# Mutating a minibinder against an S-layer homology domain-containing protein

The target is an S-layer homology domain-containing protein from Paenibacillaceae.

Target sequence: MSEGIVKGYTDGTFKPNATVTRAEFAVMLMNALKPAGNGVELGFTDTIPAWAEKSIAQALEAKIIRGYEDVTFRPAASITRSELAVMIARAAGVDLTTAASTGFADDREIPSWAQGAVAAMKKLSIVSGRNGNVFAPNETATRAEAVTIIMNLLQTK

Starting binder sequence: SEELRRARKAGYRLLLRELAGDIVSPLEERDGDDDDDDAPMTPEERAFIITLLRMRIARETDPAKRARFEEQLRILESQ

Every structure here, and every gain, loss or lack of change, is computed rather than measured.

## Helix 2 and the target's nonpolar surface

Binder Pro26, in helix 2, rests against target Glu24, Val27 and Met28. Is the predicted effect of P26V on affinity enhancing, neutral or detrimental?

Prediction: Enhancing. The binder shifts, Val26 meets target Val27 and Trp51, and binder Arg30 also reaches Trp51. Valine may help by staying nonpolar while restoring the backbone NH that proline lacks. P26V is carried forward.

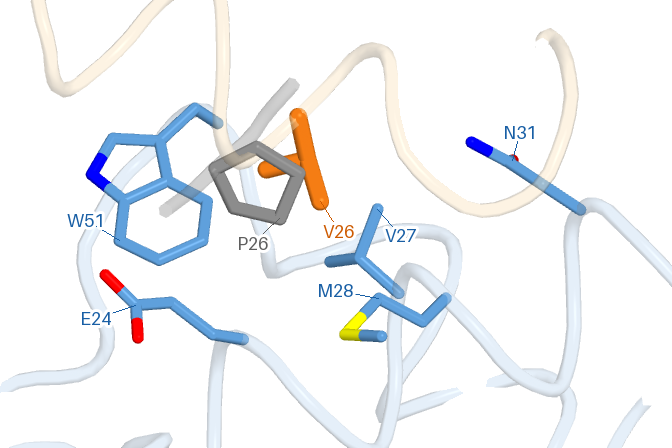
P26V beside target Glu24, Val27, Met28 and Trp51, with the old side chain gray, the new one orange and target residues blue. The close-ups each come from a single predicted structure, whose polar contacts are dashed; the discussion ignores those that don't recur across predictions.

Binder Ile23, also in helix 2, nestles among target Met28, Ala32, Val147 and Ile150. Is I23H expected to weaken the interaction?

Prediction: Yes, greatly. The variant cannot be placed reliably on the target, so its contacts are unknown. A polar ring probably suits this greasy patch poorly, and Ile23 stays.

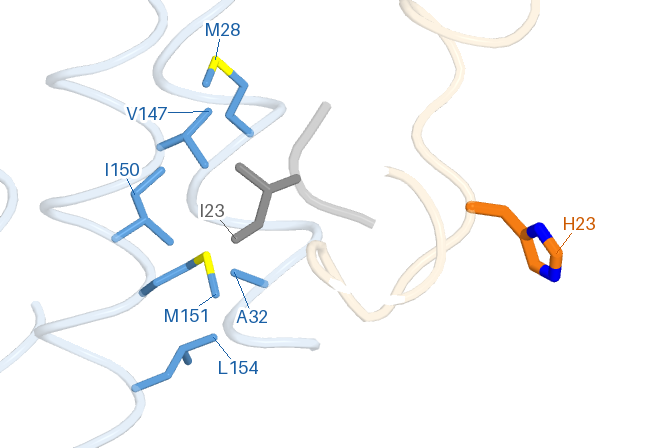
I23H laid onto the earlier design's pose, near target Met28, Ala32, Val147 and Ile150.

## The start of helix 1

Binder Arg8, in the loop before helix 1, has no lasting contact with the target. Does R8G make a better binder in the model?

Prediction: Yes, it does. The pose changes, but Gly8 finds no partner either, so contacts do not explain the gain. R8G joins P26V in the best design so far.

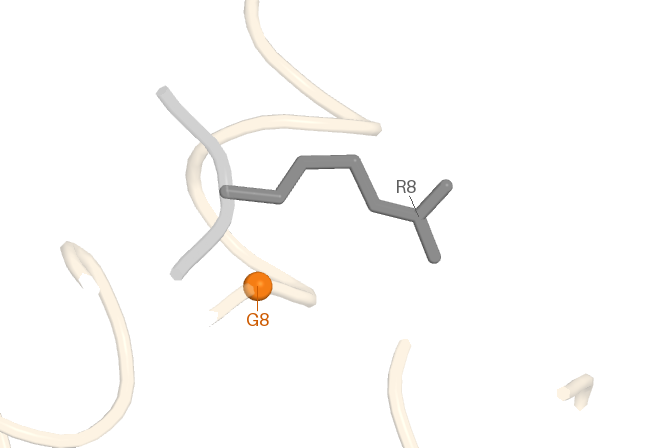
R8G, with the old binder laid onto the new pose and no target residue close enough to draw.

Binder Lys9, in helix 1, also lacks a steady partner. Is K9R predicted to be affinity-enhancing, affinity-reducing or affinity-neutral?

Prediction: Affinity-reducing. In a shifted pose, Arg9 leans on target Thr13 and binder Arg30 on target Glu24. These added contacts do not account for the loss, and the variant is set aside.

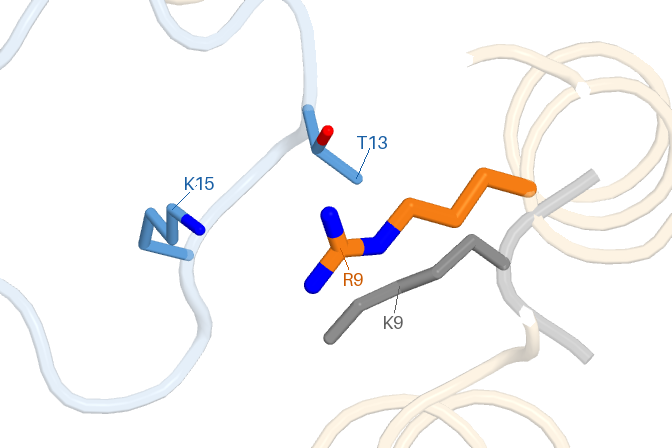
K9R near target Thr13 and Lys15.

## Contacts across the three helices

In the best design so far, binder Ile23 touches target Met28, Ala32, Val147, Ile150 and Met151. Should I23P give a better, worse or equivalent binder?

Prediction: A far worse binder. Pro23 keeps only target Ile150, and binder Leu52 loses target Met151, although binder Val24 gains target Val147. Proline probably underfills the site and may distort the helix, so isoleucine is retained.

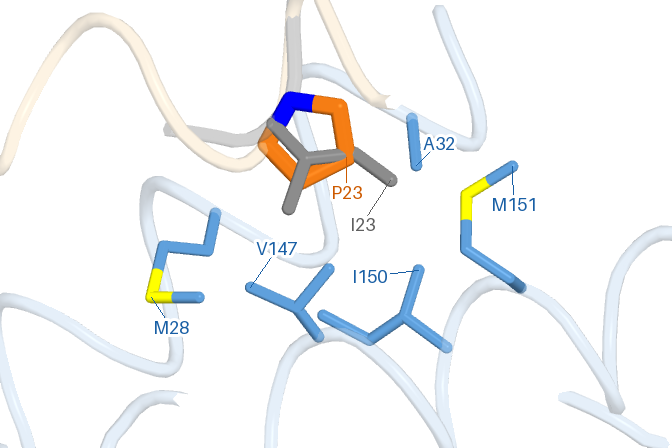
I23P among target Met28, Ala32, Val147, Ile150 and Met151.

In binder helix 2, Glu29 grazes target Asp11 and Arg30 currently has no stable contact. Binder Leu52, in helix 3, lies against target Met151. How would you classify the computed effect of E29H + R30A + L52F: enhancing, neutral or detrimental?

Prediction: Strongly detrimental. His29 brushes target Asp11 and Glu24, and Ala30 brushes Asp11. Phe52 spreads over target Val147, Thr148 and Met151, while binder Val24 also gains Val147. The larger ring may crowd the interface, but no mutation can be blamed individually, and none is kept.

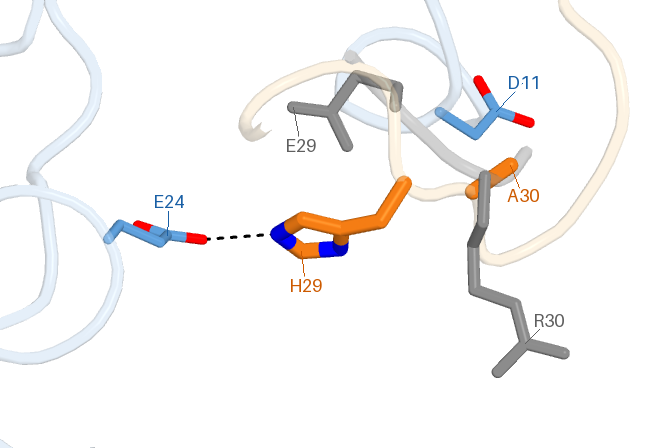
E29H + R30A near target Asp11 and Glu24, with the old binder laid onto the new pose.

In binder helix 1, Arg13 hydrogen-bonds to target Thr13 and Leu19 just reaches target Met151. Binder Glu44, in helix 3, rests on target Asn17. Does R13K + L19I + E44N weaken the modelled interaction?

Prediction: Yes, it weakens it. Lys13 only skims Thr13, Ile19 still skims Met151, and Asn44 hydrogen-bonds to the backbone of target Thr10. The binder moves, gaining contacts through its Lys9, Leu52 and Met55, but its Tyr12 loses target Thr13 and a bond to the target Phe14 backbone, and its Glu45 leaves target Pro16. Losses along this target loop may outweigh the gains. The variant is dropped.

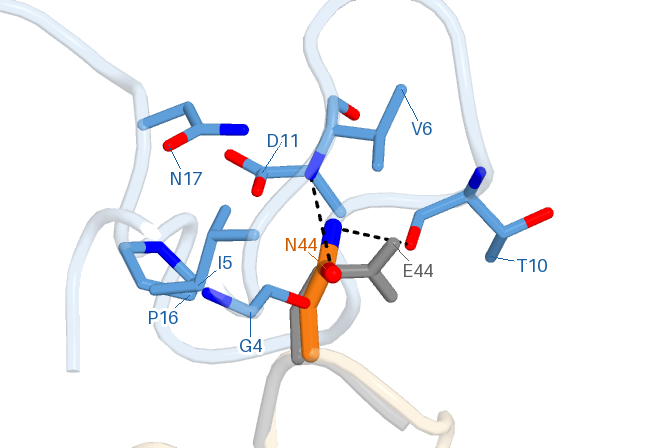
E44N near target Thr10, Pro16 and Asn17, with the old binder laid onto the new pose.

## The acidic loop and the target loop around Gly12

Binder Asp34 sits in an acidic loop, with no persistent target contact. Does D34G improve predicted binding?

Prediction: No, it is about the same. Gly34 is likewise unengaged, suggesting that this side chain matters little to the interface. Asp34 remains.

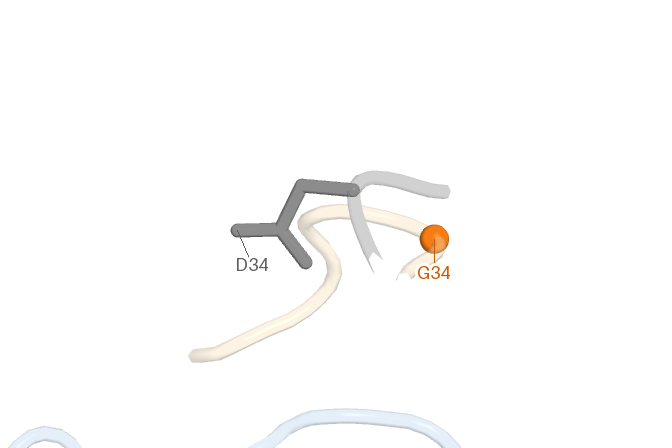
D34G, with the old binder laid onto the new pose and no target residue within drawing range.

Binder Glu29 lightly touches target Asp11. In the model, is E29D affinity-enhancing, affinity-reducing or affinity-neutral?

Prediction: Affinity-neutral. Asp29 lies near the like charge of target Asp11, but exchanging one acid for another at a marginal contact probably changes little. Glu29 stays.

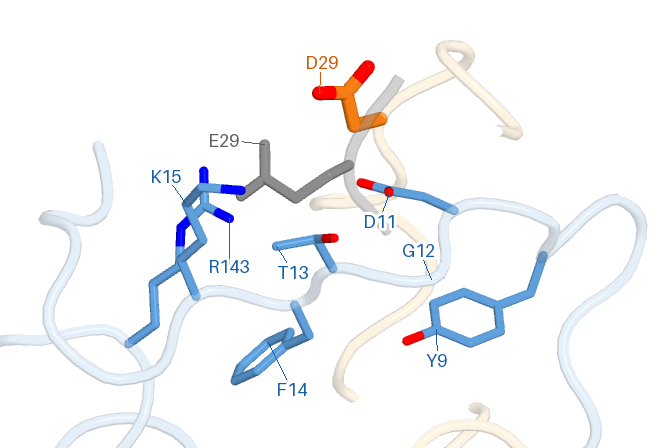
E29D near target Asp11, Gly12, Thr13 and Arg143.

Binder Tyr12, in helix 1, lies against target Thr13 and Phe14 and hydrogen-bonds to the Phe14 backbone. The binder's Lys9 and loop residue Asp33 have no steady partners. Is K9R + Y12F + D33M expected to give a better, worse or equivalent binder?

Prediction: A better binder. In a new pose, binder Arg9 and Arg13 hydrogen-bond to the backbone of target Gly12. Arg9 also rests on target Gly12 and Thr13, Phe12 stays against target Phe14, and Met33 grazes Gly12. Binder Arg30 gains target Glu24 and binder Thr42 gains target Thr13, while binder Glu44 leaves target Asn17.

K9R alone does worse, so any benefit from arginine seems to depend on its companions. Losing the tyrosine hydroxyl or the loop charge may let helix 1 settle differently, but neither is tested separately. All three mutations are carried forward.

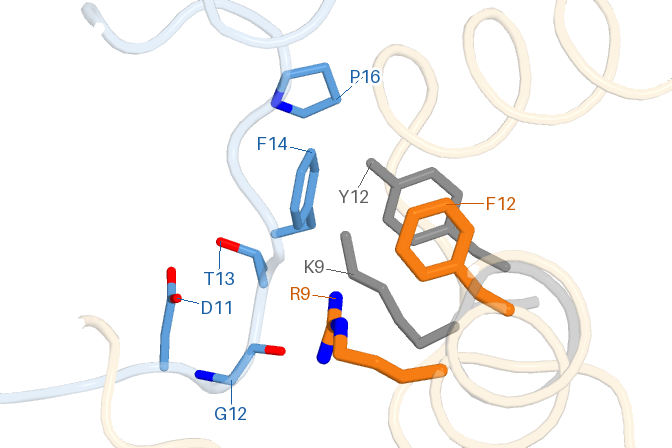
K9R + Y12F beside target Gly12, Thr13 and Phe14.

## Around target Glu24 and Met151

Binder Leu27, in helix 2, fits among target Phe14, Glu24, Met28 and Arg143. Is L27Y predicted to weaken the interaction?

Prediction: Yes, it is. Tyr27 keeps those neighbours and hydrogen-bonds to target Glu24, while binder Ser25 bonds to target Asn31. Accommodating a larger, more polar side chain may cost more than these bonds repay. Leu27 is kept.

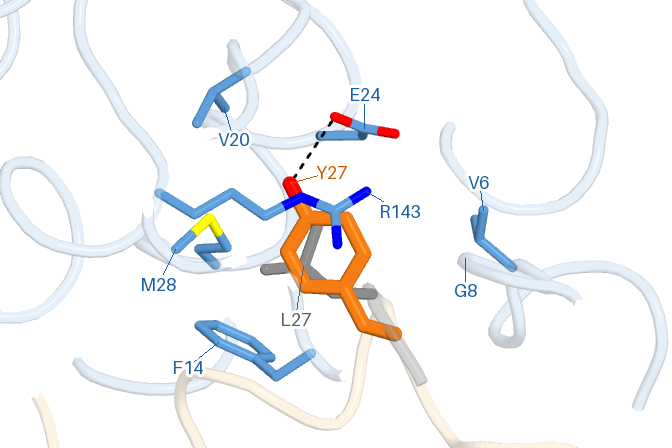
L27Y among target Phe14, Glu24, Met28 and Arg143.

Binder Arg30 now lies against target Trp51 and Glu24, forming a salt bridge with the latter. Would you expect R30D to make a better binder?

Prediction: No, a worse one. Asp30 holds neither partner, and binder Asp31 loses its salt bridge to target Arg143. A short acid probably lacks both the reach and the charge this site favors, so Arg30 stays.

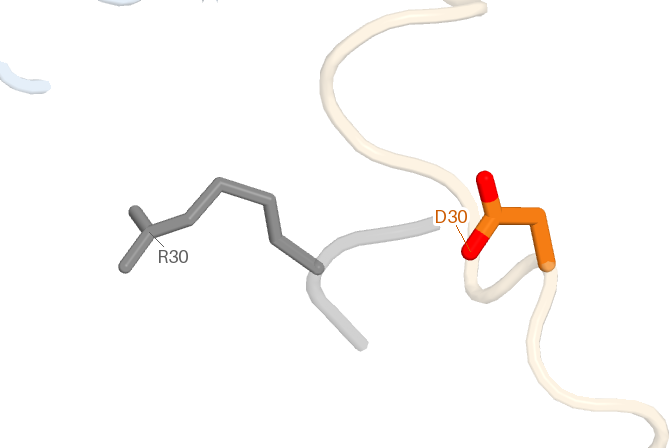
R30D, with the old binder laid onto the new pose and no target residue near enough to show.

Binder Leu19 makes glancing contact with target Met151. Is L19I alone computed to be affinity-enhancing, affinity-reducing or affinity-neutral?

Prediction: Affinity-neutral. Ile19 sits more fully on Met151 and binder Glu45 gains target Phe14, yet these similar nonpolar side chains appear interchangeable here. Leu19 remains.

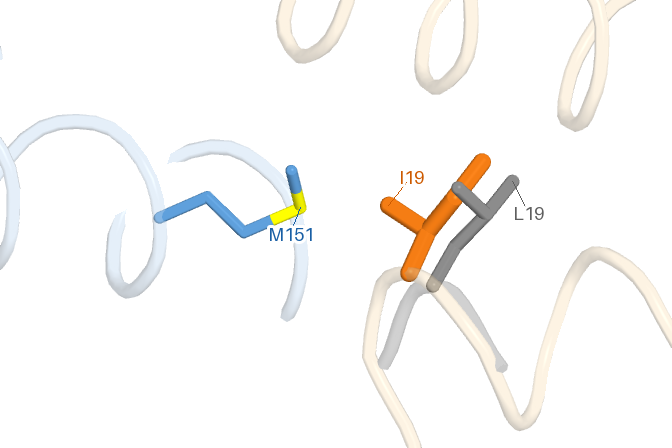
L19I beside target Met151.

## Salt bridges and their neighbours

Binder Leu27 contacts target Phe14, Glu24, Met28 and Arg143, and binder Arg30 holds target Glu24 and Trp51. In helix 3, binder Glu45 touches target Thr13 and Pro16 and bonds to the Phe14 backbone. Should L27V + R30D + E45D give a better, worse or equivalent binder?

Prediction: A worse binder. As the pose shifts, Val27 merely brushes target Lys7 and Asp30 disengages, although Asp45 hydrogen-bonds to the backbone of target Phe14 and Lys15. Binder Arg13, Ile23 and Val26 lose target Gly12, Ala32 and Trp51, respectively. R30D is unfavorable alone, and shrinking Leu27 may also contribute. The variant is not kept.

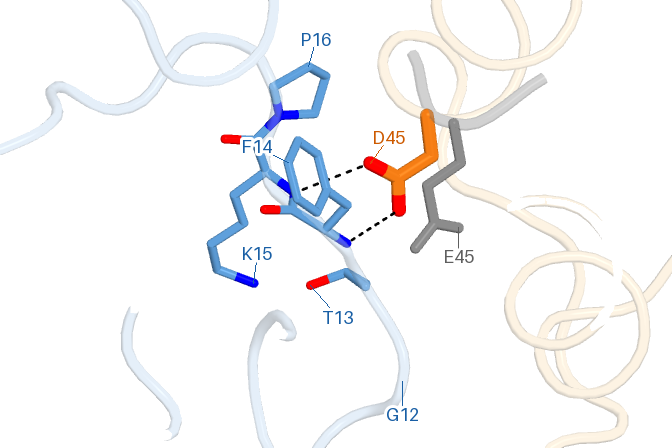
E45D beside target Thr13, Phe14, Lys15 and Pro16.

Binder Arg9 engages target Gly12 and Thr13. Binder Asp22, in helix 2, has a backbone hydrogen bond to target Asn31 and a salt bridge to target Lys34, while the binder's loop residue Asp37 has no regular partner. Is the predicted effect of R9L + D22R + D37G enhancing, neutral or detrimental?

Prediction: Strongly detrimental. The binder shifts, and none of the new residues keeps hold of the target. Binder Arg30 loses its salt bridge, and binder Met55 leaves target Thr148. Leucine cannot replace arginine's side-chain hydrogen bonding, and Arg22 may repel Lys34, though these effects cannot be separated. All three are discarded.

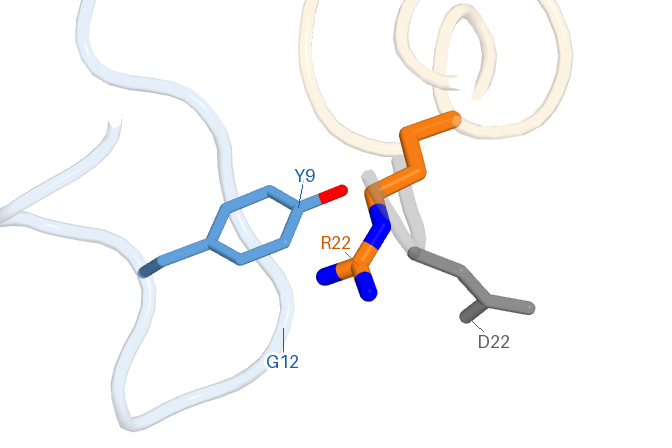
D22R with target Tyr9 and Gly12, the old binder laid onto the new pose.

Binder Ser25, in helix 2, skims target Asn31, binder Arg30 pairs with target Glu24 and Trp51, and binder Asp37 is unengaged. Does S25G + R30Y + D37E weaken the computed interaction?

Prediction: Yes, it does. None of the replacements makes a lasting contact, although binder Glu45 gains target Phe14. Losing arginine's partners is a plausible cause, as with R30D, but glycine might also loosen the helix. The best design so far is unchanged.

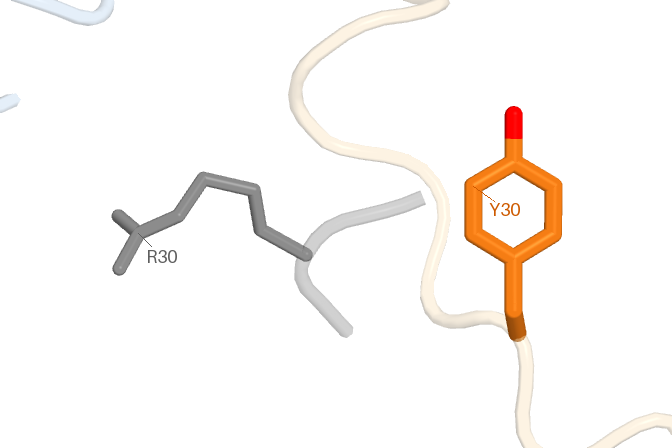
R30Y, with the old binder laid onto the new pose and no target residue close enough to appear.

## The loop before helix 3

Binder Asp37 has no steady hold on the target. Does D37N make a better binder in the model?

Prediction: No, it is essentially no different. Asn37 finds no partner either, so this charge seems unimportant to the interface. Asp37 stays.

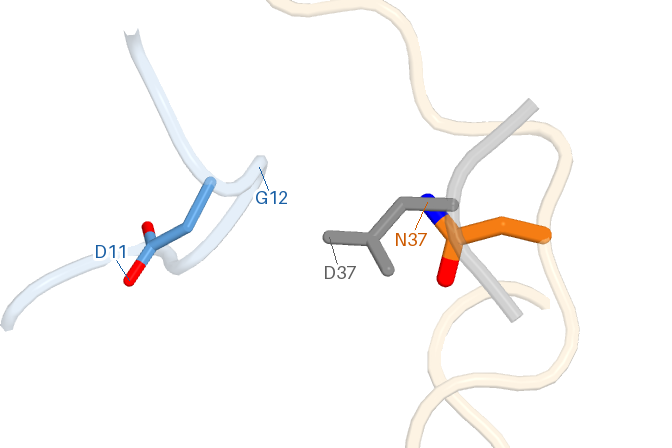
D37N with target Asp11 and Gly12.

Binder Thr42, in the same loop, rests on target Thr13. Is T42S expected to be affinity-enhancing, affinity-reducing or affinity-neutral?

Prediction: Affinity-neutral. Ser42 only grazes Thr13, suggesting that the fuller contact made by threonine contributes little. Thr42 is retained.

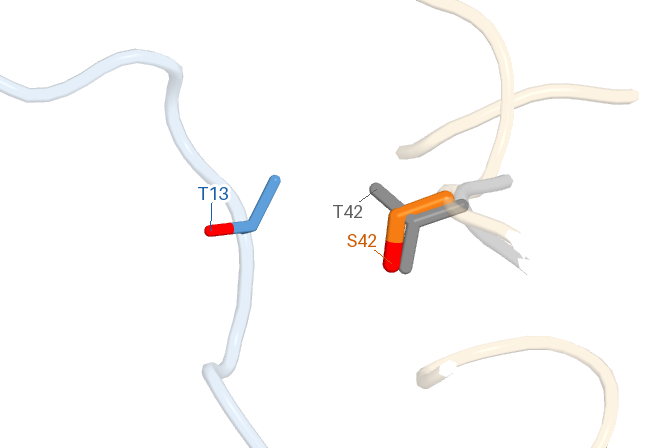
T42S beside target Thr13.

## The whole interface

The best design overall carries R8G + K9R + Y12F + P26V + D33M. It is predicted to be a far better binder than the starting design, and its interface is modelled with confidence.

Final binder sequence: SEELRRAGRAGFRLLLRELAGDIVSVLEERDGMDDDDDAPMTPEERAFIITLLRMRIARETDPAKRARFEEQLRILESQ

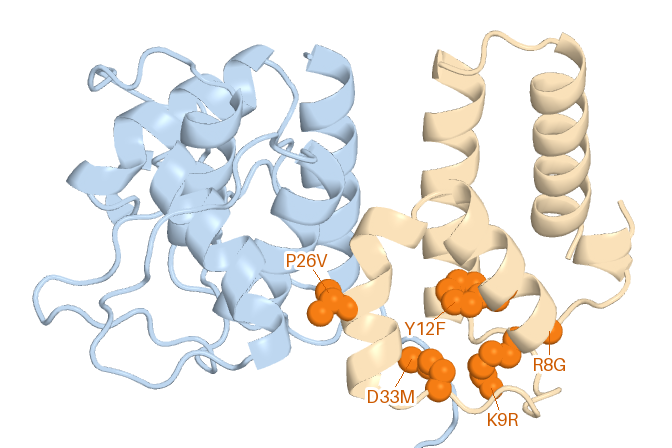
The final complex, with the target pale blue, the binder pale orange and side chains that differ from the start as orange spheres.

The predictions favor an aliphatic core on binder helix 2: Ile23 against target Met28, Ala32, Val147 and Ile150, Val26 against target Val27 and Trp51, and Leu27 beside target Phe14 and Met28. In helix 3, binder Phe48, Leu52 and Met55 extend this nonpolar surface toward target Val147, Thr148 and Met151, although none is tested alone.

Around that core, the models favor complementary charges, with binder Asp22 facing target Lys34, Arg30 facing target Glu24 and Asp31 facing target Arg143. The evidence is clearest for Arg30. On binder helix 1, they favor an aromatic ring at position 12 against target Phe14 and arginines at 9 and 13 bonding to the target Gly12 backbone, with Arg9 favored only alongside Phe12 and Met33. Glycine is preferred at binder position 8, for reasons the contacts do not reveal.

The single mutations tried at binder positions 19, 29, 34, 37 and 42 make little predicted difference. The predictions argue against histidine or proline at 23, tyrosine at 27 and giving up the salt bridges, and against assuming that an extra contact or hydrogen bond will improve a design.